One arginine stood out at this binding site: it projected from a helix of the target and was held by three residues of a single antibody loop. The target was a HicB-like antitoxin from unclassified Betaproteobacteria, possibly one domain of the full protein, and the binder was an antibody Fv. All structures here were predicted, and every verdict on binding came from scoring those models, not from experiment.

Target sequence: MDRPVVSLTAVFLKGKHGGYVGFVEELPNVNSQGQTIDEARDNLQRLAAVVFEEERAQSAELLEGKDVVREQFQVEIPRA

Starting antibody: VH: EVQLQQSGPVLVKPGASVKISCKASGYDFTFGPIHWVRQSNGKSLEWIGRILPKNSDTSYKHNFKDKASLTVDKSSSTAYMELHSLTSEDSAVYYCARLGFAYWGQGTTLTVSS VL: QAVVTQESALTTSPGETVTLTCRSSTGAITDDNYLNWVQEKPDHLFTGLIAGTTTRVPGVPARFSGSLIGDKAALTITGAQTEDEAIYFCALRYSKTWVFGGGTKLTVL

Computed backbone of the complex, before any changes:
Amino acid sequence: MDRPVVSLTAVFLKGKHGGYVGFVEELPNVNSQGQTIDEARDNLQRLAAVVFEEERAQSAELLEGKDVVREQFQVEIPRA
Amino acid sequence: EVQLQQSGPVLVKPGASVKISCKASGYDFTFGPIHWVRQSNGKSLEWIGRILPKNSDTSYKHNFKDKASLTVDKSSSTAYMELHSLTSEDSAVYYCARLGFAYWGQGTTLTVSS
Amino acid sequence: QAVVTQESALTTSPGETVTLTCRSSTGAITDDNYLNWVQEKPDHLFTGLIAGTTTRVPGVPARFSGSLIGDKAALTITGAQTEDEAIYFCALRYSKTWVFGGGTKLTVL
Repeated sequence: MDRPVVSLTAVFLKGKHGGYVGFVEELPNVNSQGQTIDEARDNLQRLAAVVFEEERAQSAELLEGKDVVREQFQVEIPRA
Repeated sequence: EVQLQQSGPVLVKPGASVKISCKASGYDFTFGPIHWVRQSNGKSLEWIGRILPKNSDTSYKHNFKDKASLTVDKSSSTAYMELHSLTSEDSAVYYCARLGFAYWGQGTTLTVSS
Repeated sequence: QAVVTQESALTTSPGETVTLTCRSSTGAITDDNYLNWVQEKPDHLFTGLIAGTTTRVPGVPARFSGSLIGDKAALTITGAQTEDEAIYFCALRYSKTWVFGGGTKLTVL
């Protein structure tokens, strides 16, 4: 089964005590850090995937035992 | 970074109740469930239950429904598990976990001894 | 009550590829079981490795990968290292509850 893919914007900046903080610009509560940008990027990408998986698990719990209609839809993300 | 810090070890007598804490930091406390798991000597991990900090909704494994009570305090980003009517069979190491089982507390050793 | 089954023990050597498996008594494991793999090291040190079948938790080395193979879930360590000697648990969601496997003791010689 193919997994959905969404294109998001990562932002990295130097941390207060060295290293880097990274976050998802569209979802800034998704954030991580690393000693290098490469480390921060990898950690951020993996954390984002963990967060999306948790969202899917919570949705599945809410929908358990219910008849549902599923459809794909697309939305343009406003240009920054 | 996501961290879970649990309260220290506890030694109690049979029949007592205890409250174990799990302080979360490094990510939105209200996102997703906090799970509680125990490991008894020589046994695999047992899932006890979970609480959703956003609304305090709980779910328990059937055999723990009368043993454990899960609560949260959003203002301190802390989850609690109260264990009731303890017996020696409840002696174990108790853990909290979140974001599935990606992040774990350091464990709280509970010893129930007469 | 669902039962989750893992190999009790496996032995490998540094540099080898080893695969641990996880099986559900209720049927094939799917993404709807929200598979997690967890590592236990001495002294009761638990860390998450894989969340949601394939997703490595931040900080987990790339040699760890999760997959579904046939009816089972798998954790593959490509190029095992001596520090990978540990006990590995899988966890599966069933409705509103979770069940852990019995754990696989991996020895790296």

Residues are numbered sequentially along each chain, not by an antibody scheme. The arginine was target Arg56, held by light-chain Asp31, Asp32 and Tyr34. Along the same helical stretch lay another arginine, Arg46, a nonpolar patch around Val50 and Val51, and several glutamates. Each mutant was built on, and compared with, the best design so far, called the parent.

## Light-chain D31E/D32L

In CDR-L1, Asp31 formed a salt bridge with target Arg3 and a backbone hydrogen bond to target Arg56, while Asp32 paired with the charge of that same Arg56. Substituting both left the modelled interaction about unchanged, and the parent was kept.

Glu31 retained the Arg3 bridge and reached target Met1, but sat near the like-charged Glu53. Leu32 found no stable partner, and light-chain Tyr34 lost a hydrogen bond to target Arg56. Gains and losses may have cancelled.

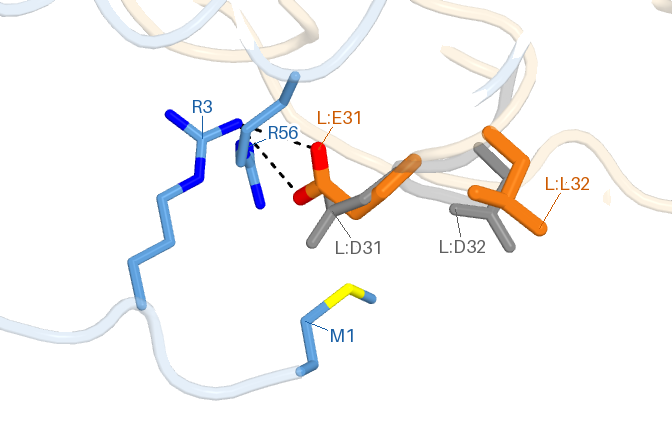
Light-chain D31E/D32L with target Met1, Arg3 and Arg56, showing old side chains in gray, new ones in orange and target residues in blue. Here and below, any dashes link polar atoms that lie close in one sampled model; the description keeps to bonds found in a majority of the models.

## Light-chain P58N

Pro58 of CDR-L2 rested against target Asn43, Arg46 and Leu47. With asparagine there, the mutant ranked lower and was dropped.

The new side chain could not be placed reliably, so its contacts were unknown. Proline offers a compact nonpolar ring and restrains the backbone, and asparagine may have given up both advantages.

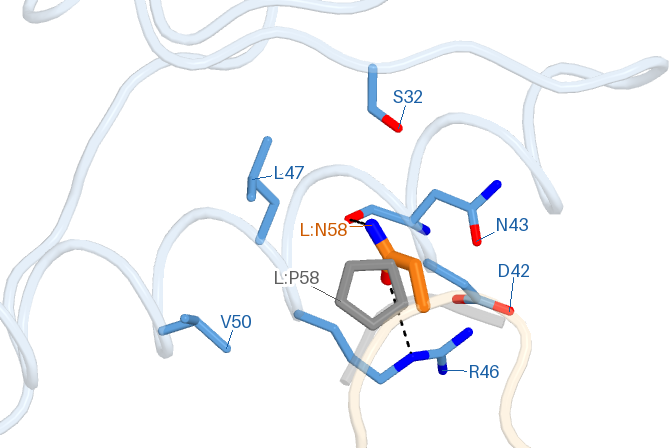
Light-chain P58N with nearby target residues, including Asn43, Arg46 and Leu47.

## Heavy-chain G100M

Gly100 in CDR-H3 touched the target only through a backbone hydrogen bond to Glu54. Methionine brought a predicted gain, and this mutant became the parent.

Met100 kept that bond and packed against target Glu53, while neighboring heavy-chain Leu99 gained contact with Glu54. Glutamate has a nonpolar stem beneath its charged tip, and the flexible methionine probably covered surface that glycine had left bare.

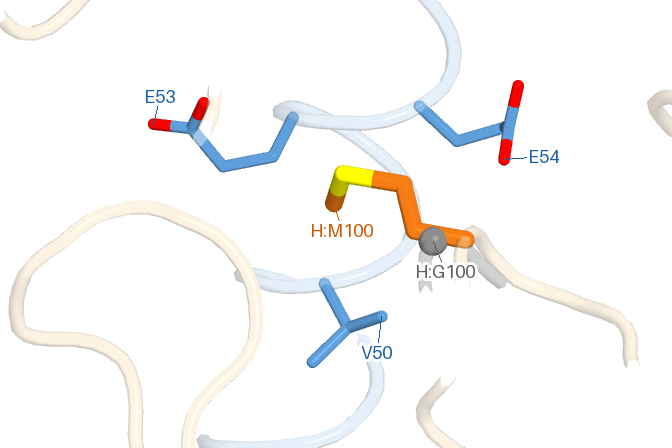
Heavy-chain G100M with target Val50, Glu53 and Glu54.

## Light-chain P58Y

Tyrosine was next tried in place of Pro58, which lay on target Asn43, Arg46 and Leu47. The modelled interaction got weaker, so proline stayed.

Tyr58 hydrogen-bonded to the backbone of target Gln33 and packed on Gln33 and Asn43, but no longer on Arg46 or Leu47. Despite some new contacts elsewhere, heavy-chain Leu99 lost its hold on target Val50 and Glu54. Together with the asparagine result, this suggested that proline's shape suited the spot.

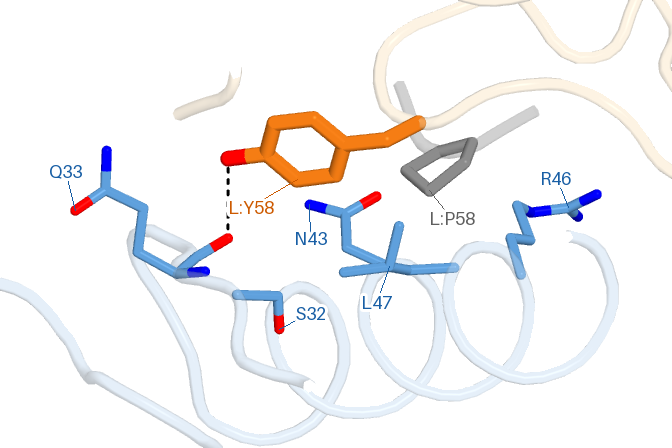
Light-chain P58Y with nearby target residues, including Gln33, Asn43, Arg46 and Leu47.

## Light-chain T54Q

Thr54 in CDR-L2 only grazed target Arg3. The glutamine mutant ranked level with the parent and was not adopted.

The longer side chain did pack against Arg3. Contact with a flexible loop arginine near the target's terminus was perhaps worth little.

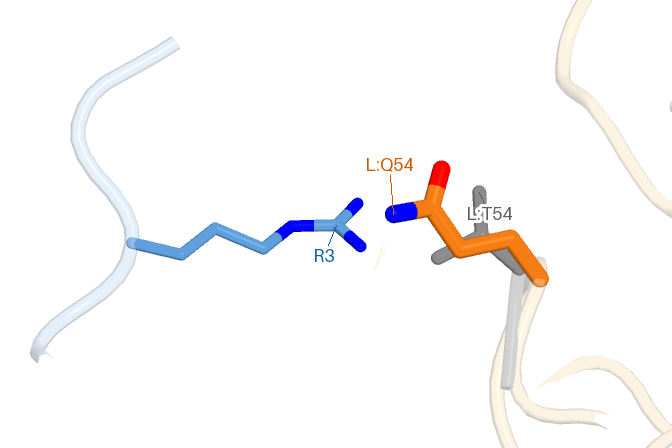
Light-chain T54Q with target Arg3.

## Light-chain R56E

The antibody's own Arg56, in CDR-L2, packed against target Arg46, bringing two positive charges together. After the switch to glutamate, the modelled interaction got stronger, and the substitution was carried forward.

Glu56 preserved the packing and added a salt bridge to Arg46, while light-chain Thr55 gained contact with target Glu53. The likely explanation was that one substitution both removed a repulsion and supplied an attraction, which makes like-charged pairs worth looking for in any interface.

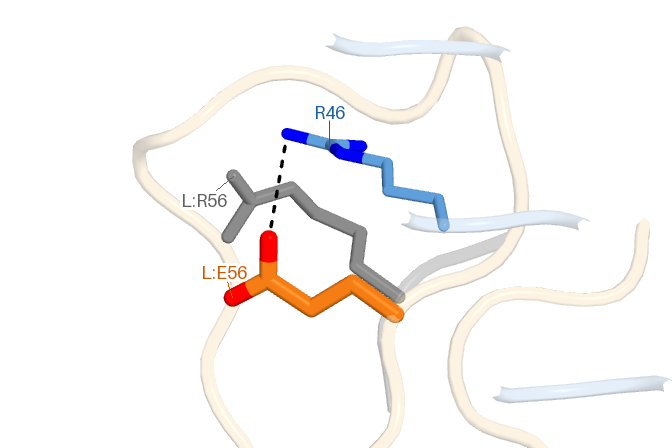
Light-chain R56E with target Arg46.

## Light-chain T53K

Thr53, also in CDR-L2, made only glancing contact with target Arg3. Lysine caused a large predicted loss and was rejected.

Lys53 had no consistent partner. Light-chain Asp31 lost both its salt bridge to target Arg3 and its backbone bond to target Arg56, and heavy-chain Phe31 lost contact with Glu55. A long, positive side chain near Arg3 may have disrupted this network, even though the original threonine scarcely touched it.

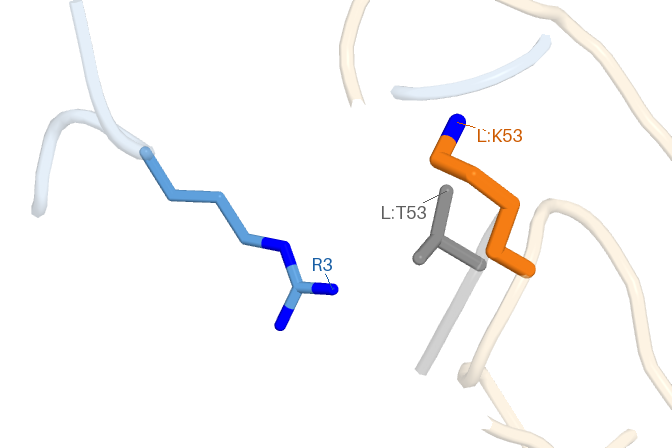
Light-chain T53K with target Arg3.

## Heavy-chain G32L

Gly32 in CDR-H1 just brushed target Glu54. The leucine mutant was inferior by the score, and glycine was retained.

Leu32 packed on target Glu54 and Glu55, and heavy-chain His35 and Leu99 gained hydrogen bonds to Glu54. However, heavy-chain Phe31 came off target Val51, and light-chain Thr55 and Lys96 lost contacts too. The added bulk seemed to shift the fit, so new contacts came at the expense of existing ones.

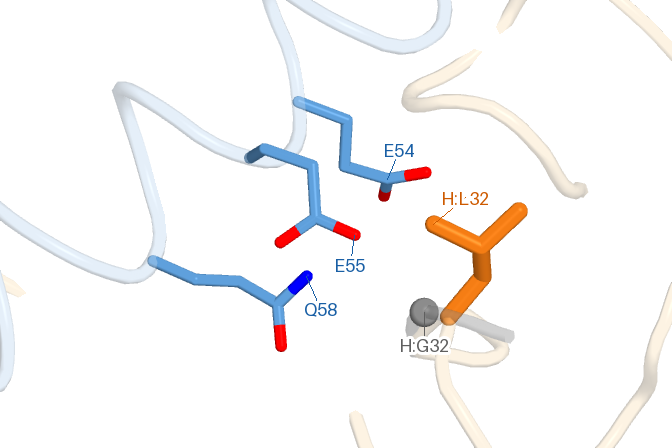
Heavy-chain G32L with target Glu54, Glu55 and Gln58.

## Heavy-chain D28N

Asp28 in CDR-H1 hydrogen-bonded to target Asn29. Its neutral counterpart, asparagine, had no clear predicted effect, and the parent stood.

Asn28 still bonded to Asn29, now through its backbone. With an uncharged partner, the negative charge was apparently dispensable.

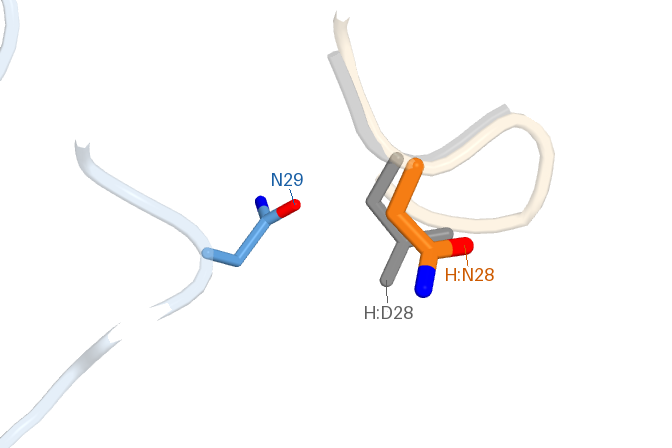
Heavy-chain D28N with target Asn29.

## Heavy-chain L52V with light-chain T55G

Leu52 in CDR-H2 scarcely reached target Gln58, whereas Thr55 in CDR-L2 hydrogen-bonded to Arg3 and packed on Ala49, Val50 and Glu53. Shrinking both gave neither a predicted gain nor a loss, and neither substitution was kept.

Val52 made no lasting contact, and Gly55 only skimmed target Val50. Light-chain Gly52 and Thr54 also lost hydrogen bonds to Arg3, while heavy-chain Leu99 gained contact with Val51. The contacts did not readily explain why so much could be removed at no evident cost.

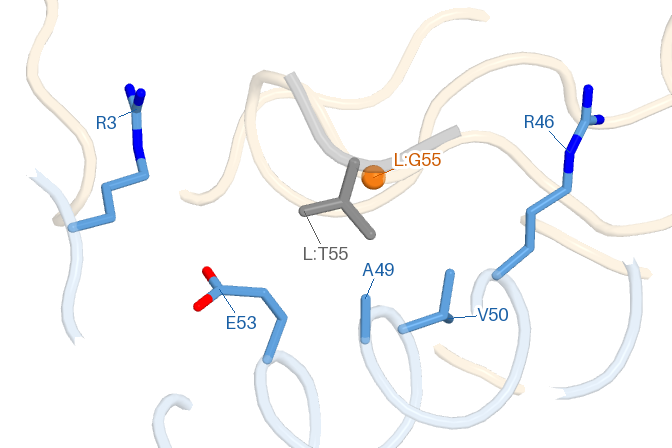
Light-chain T55G with target Arg3, Arg46, Ala49, Val50 and Glu53.

## Heavy-chain Y27F with light-chain T55V

Tyr27 in CDR-H1 packed on target Val51, and light-chain Thr55 again started from its contacts with Arg3, Ala49, Val50 and Glu53. Each substitution removed a hydroxyl group. The double mutant was superior by the score and became the parent.

Phe27 remained on Val51, and Val55 on Ala49 and Val50. The Arg3 hydrogen bonds from light-chain positions 52 and 55 disappeared, while light-chain Tyr34 gained contact with target Glu53. Less polar side chains plausibly suited this nonpolar patch, but this comparison could not divide the credit.

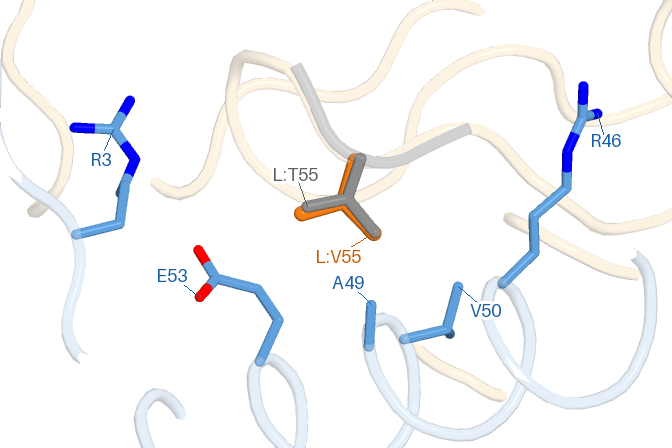
Light-chain T55V with target Arg3, Arg46, Ala49, Val50 and Glu53.

## Heavy-chain K54R

Lys54 in CDR-H2 had no persistent contact with the target. With arginine the ranking held steady, so lysine stayed.

Arg54 found no partner either, as might be expected of a charge-preserving exchange outside the interface.

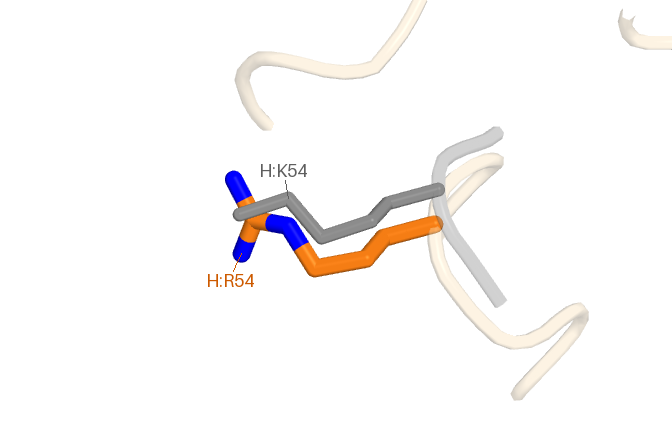
Heavy-chain K54R, with no target residue near enough to be drawn.

## Heavy-chain S59I

Ser59, further along CDR-H2, likewise made no regular contact with the target. The isoleucine mutant was comparable to the parent by the score and was set aside.

Ile59 packed against target Glu61, but heavy-chain Asp57 now lay close to that same negative charge. The repulsion may have offset the extra packing.

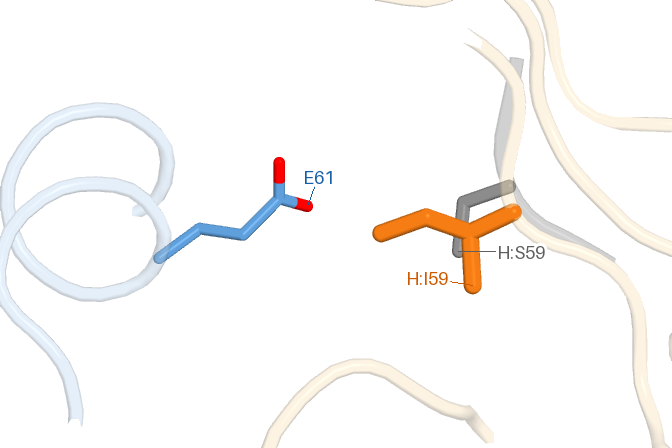
Heavy-chain S59I with target Glu61.

## Light-chain V55T

Val55 lay on target Ala49 and Val50, and this substitution restored the original threonine while leaving heavy-chain Phe27 in place. The predicted effect was neutral, and valine remained.

Thr55 recovered its hydrogen bond to Arg3 and its packing on Glu53, while light-chain Tyr34 and Arg93 each lost a contact. Position 55 thus appeared tolerant. That pointed to Y27F as the likelier source of the earlier predicted gain, although phenylalanine and tyrosine had both touched the same Val51.

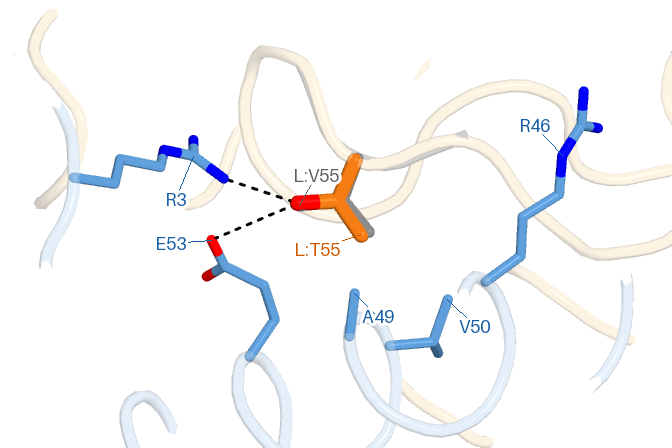
Light-chain V55T with target Arg3, Arg46, Ala49, Val50 and Glu53.

## Light-chain S95A

Ser95 in CDR-L3 hydrogen-bonded to target Glu64. Alanine left the modelled interaction much as it was, and serine was kept.

Ala95 hardly touched Glu64, but light-chain Arg93 formed a salt bridge to it, giving up a bond to the backbone of target Ala57. Light-chain Lys96 lost contact with Glu61. The new bridge may have compensated for these losses.

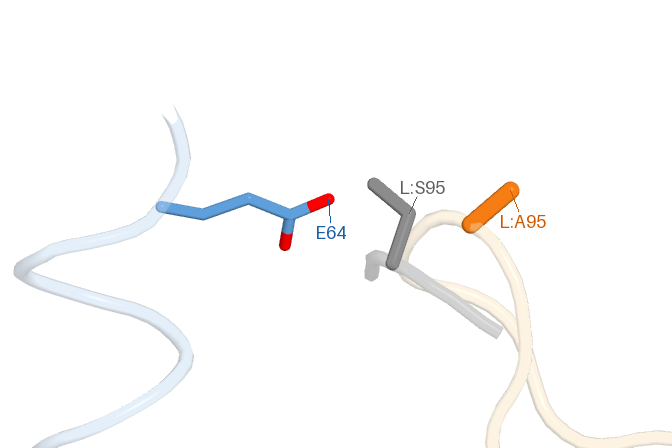
Light-chain S95A with target Glu64.

## Heavy-chain D28E with light-chain V57M

In this parent, Asp28 of CDR-H1 only brushed target Asn29, and Val57 of CDR-L2 made a backbone hydrogen bond to Arg46. Lengthening both had a negative predicted effect, and the mutant was discarded.

Glu28 packed on Asn29, and Met57 kept the backbone bond while reaching target Val50. Meanwhile heavy-chain Leu99 lost Val50, and light-chain Tyr34 lost Glu53. Methionine may have competed with Leu99 for the same surface, but neither substitution was tested alone.

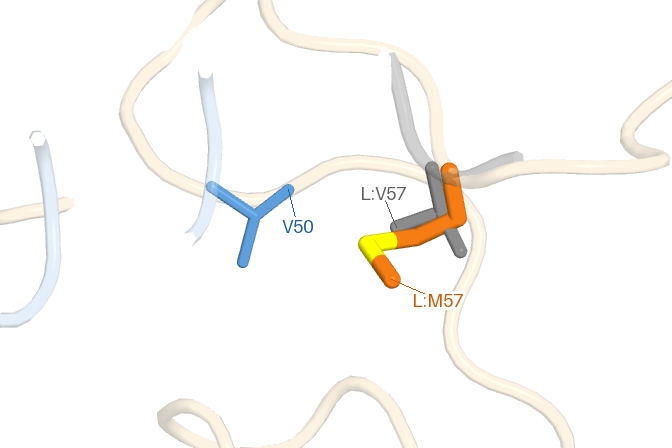
Light-chain V57M with target Val50.

## What the predictions favor

The best design overall carried heavy-chain Y27F/G100M and light-chain T55V/R56E. It ranked far higher than the starting antibody, and its interface was predicted with moderate confidence.

Final antibody: VH: EVQLQQSGPVLVKPGASVKISCKASGFDFTFGPIHWVRQSNGKSLEWIGRILPKNSDTSYKHNFKDKASLTVDKSSSTAYMELHSLTSEDSAVYYCARLMFAYWGQGTTLTVSS VL: QAVVTQESALTTSPGETVTLTCRSSTGAITDDNYLNWVQEKPDHLFTGLIAGTTVEVPGVPARFSGSLIGDKAALTITGAQTEDEAIYFCALRYSKTWVFGGGTKLTVL

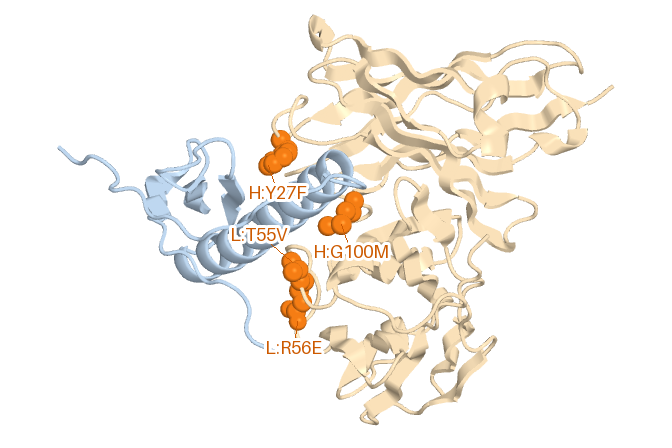
The whole final complex, with the target in pale blue, the antibody in pale orange and side chains that differ from the start as orange spheres.

Around target Arg46, the predictions favored an acidic side chain at light-chain position 56 and the compact proline at 58. Along the middle of the helix they favored nonpolar cover: heavy-chain Phe27 and Phe31 on target Val51, Leu99 on Val50 and Glu54, and Met100 against Glu53, with its backbone bonded to Glu54. Light-chain position 55 accepted either valine or threonine.

The best model also retained light-chain Asp31, Asp32 and Tyr34 around target Arg3 and Arg56, although one mutant shed the Asp32 bridge without a clear predicted cost. Heavy-chain Arg50 paired with target Glu61, while added contacts at that end made little difference.

The predictions argued against a positive charge facing target Arg46, lysine at light-chain 53, and asparagine or tyrosine at light-chain 58. They also disfavored leucine at heavy-chain 32 and the combined lengthening of heavy-chain 28 and light-chain 57. Overall, they favored matched charges and side chains that filled open space without displacing the packing already on the helix.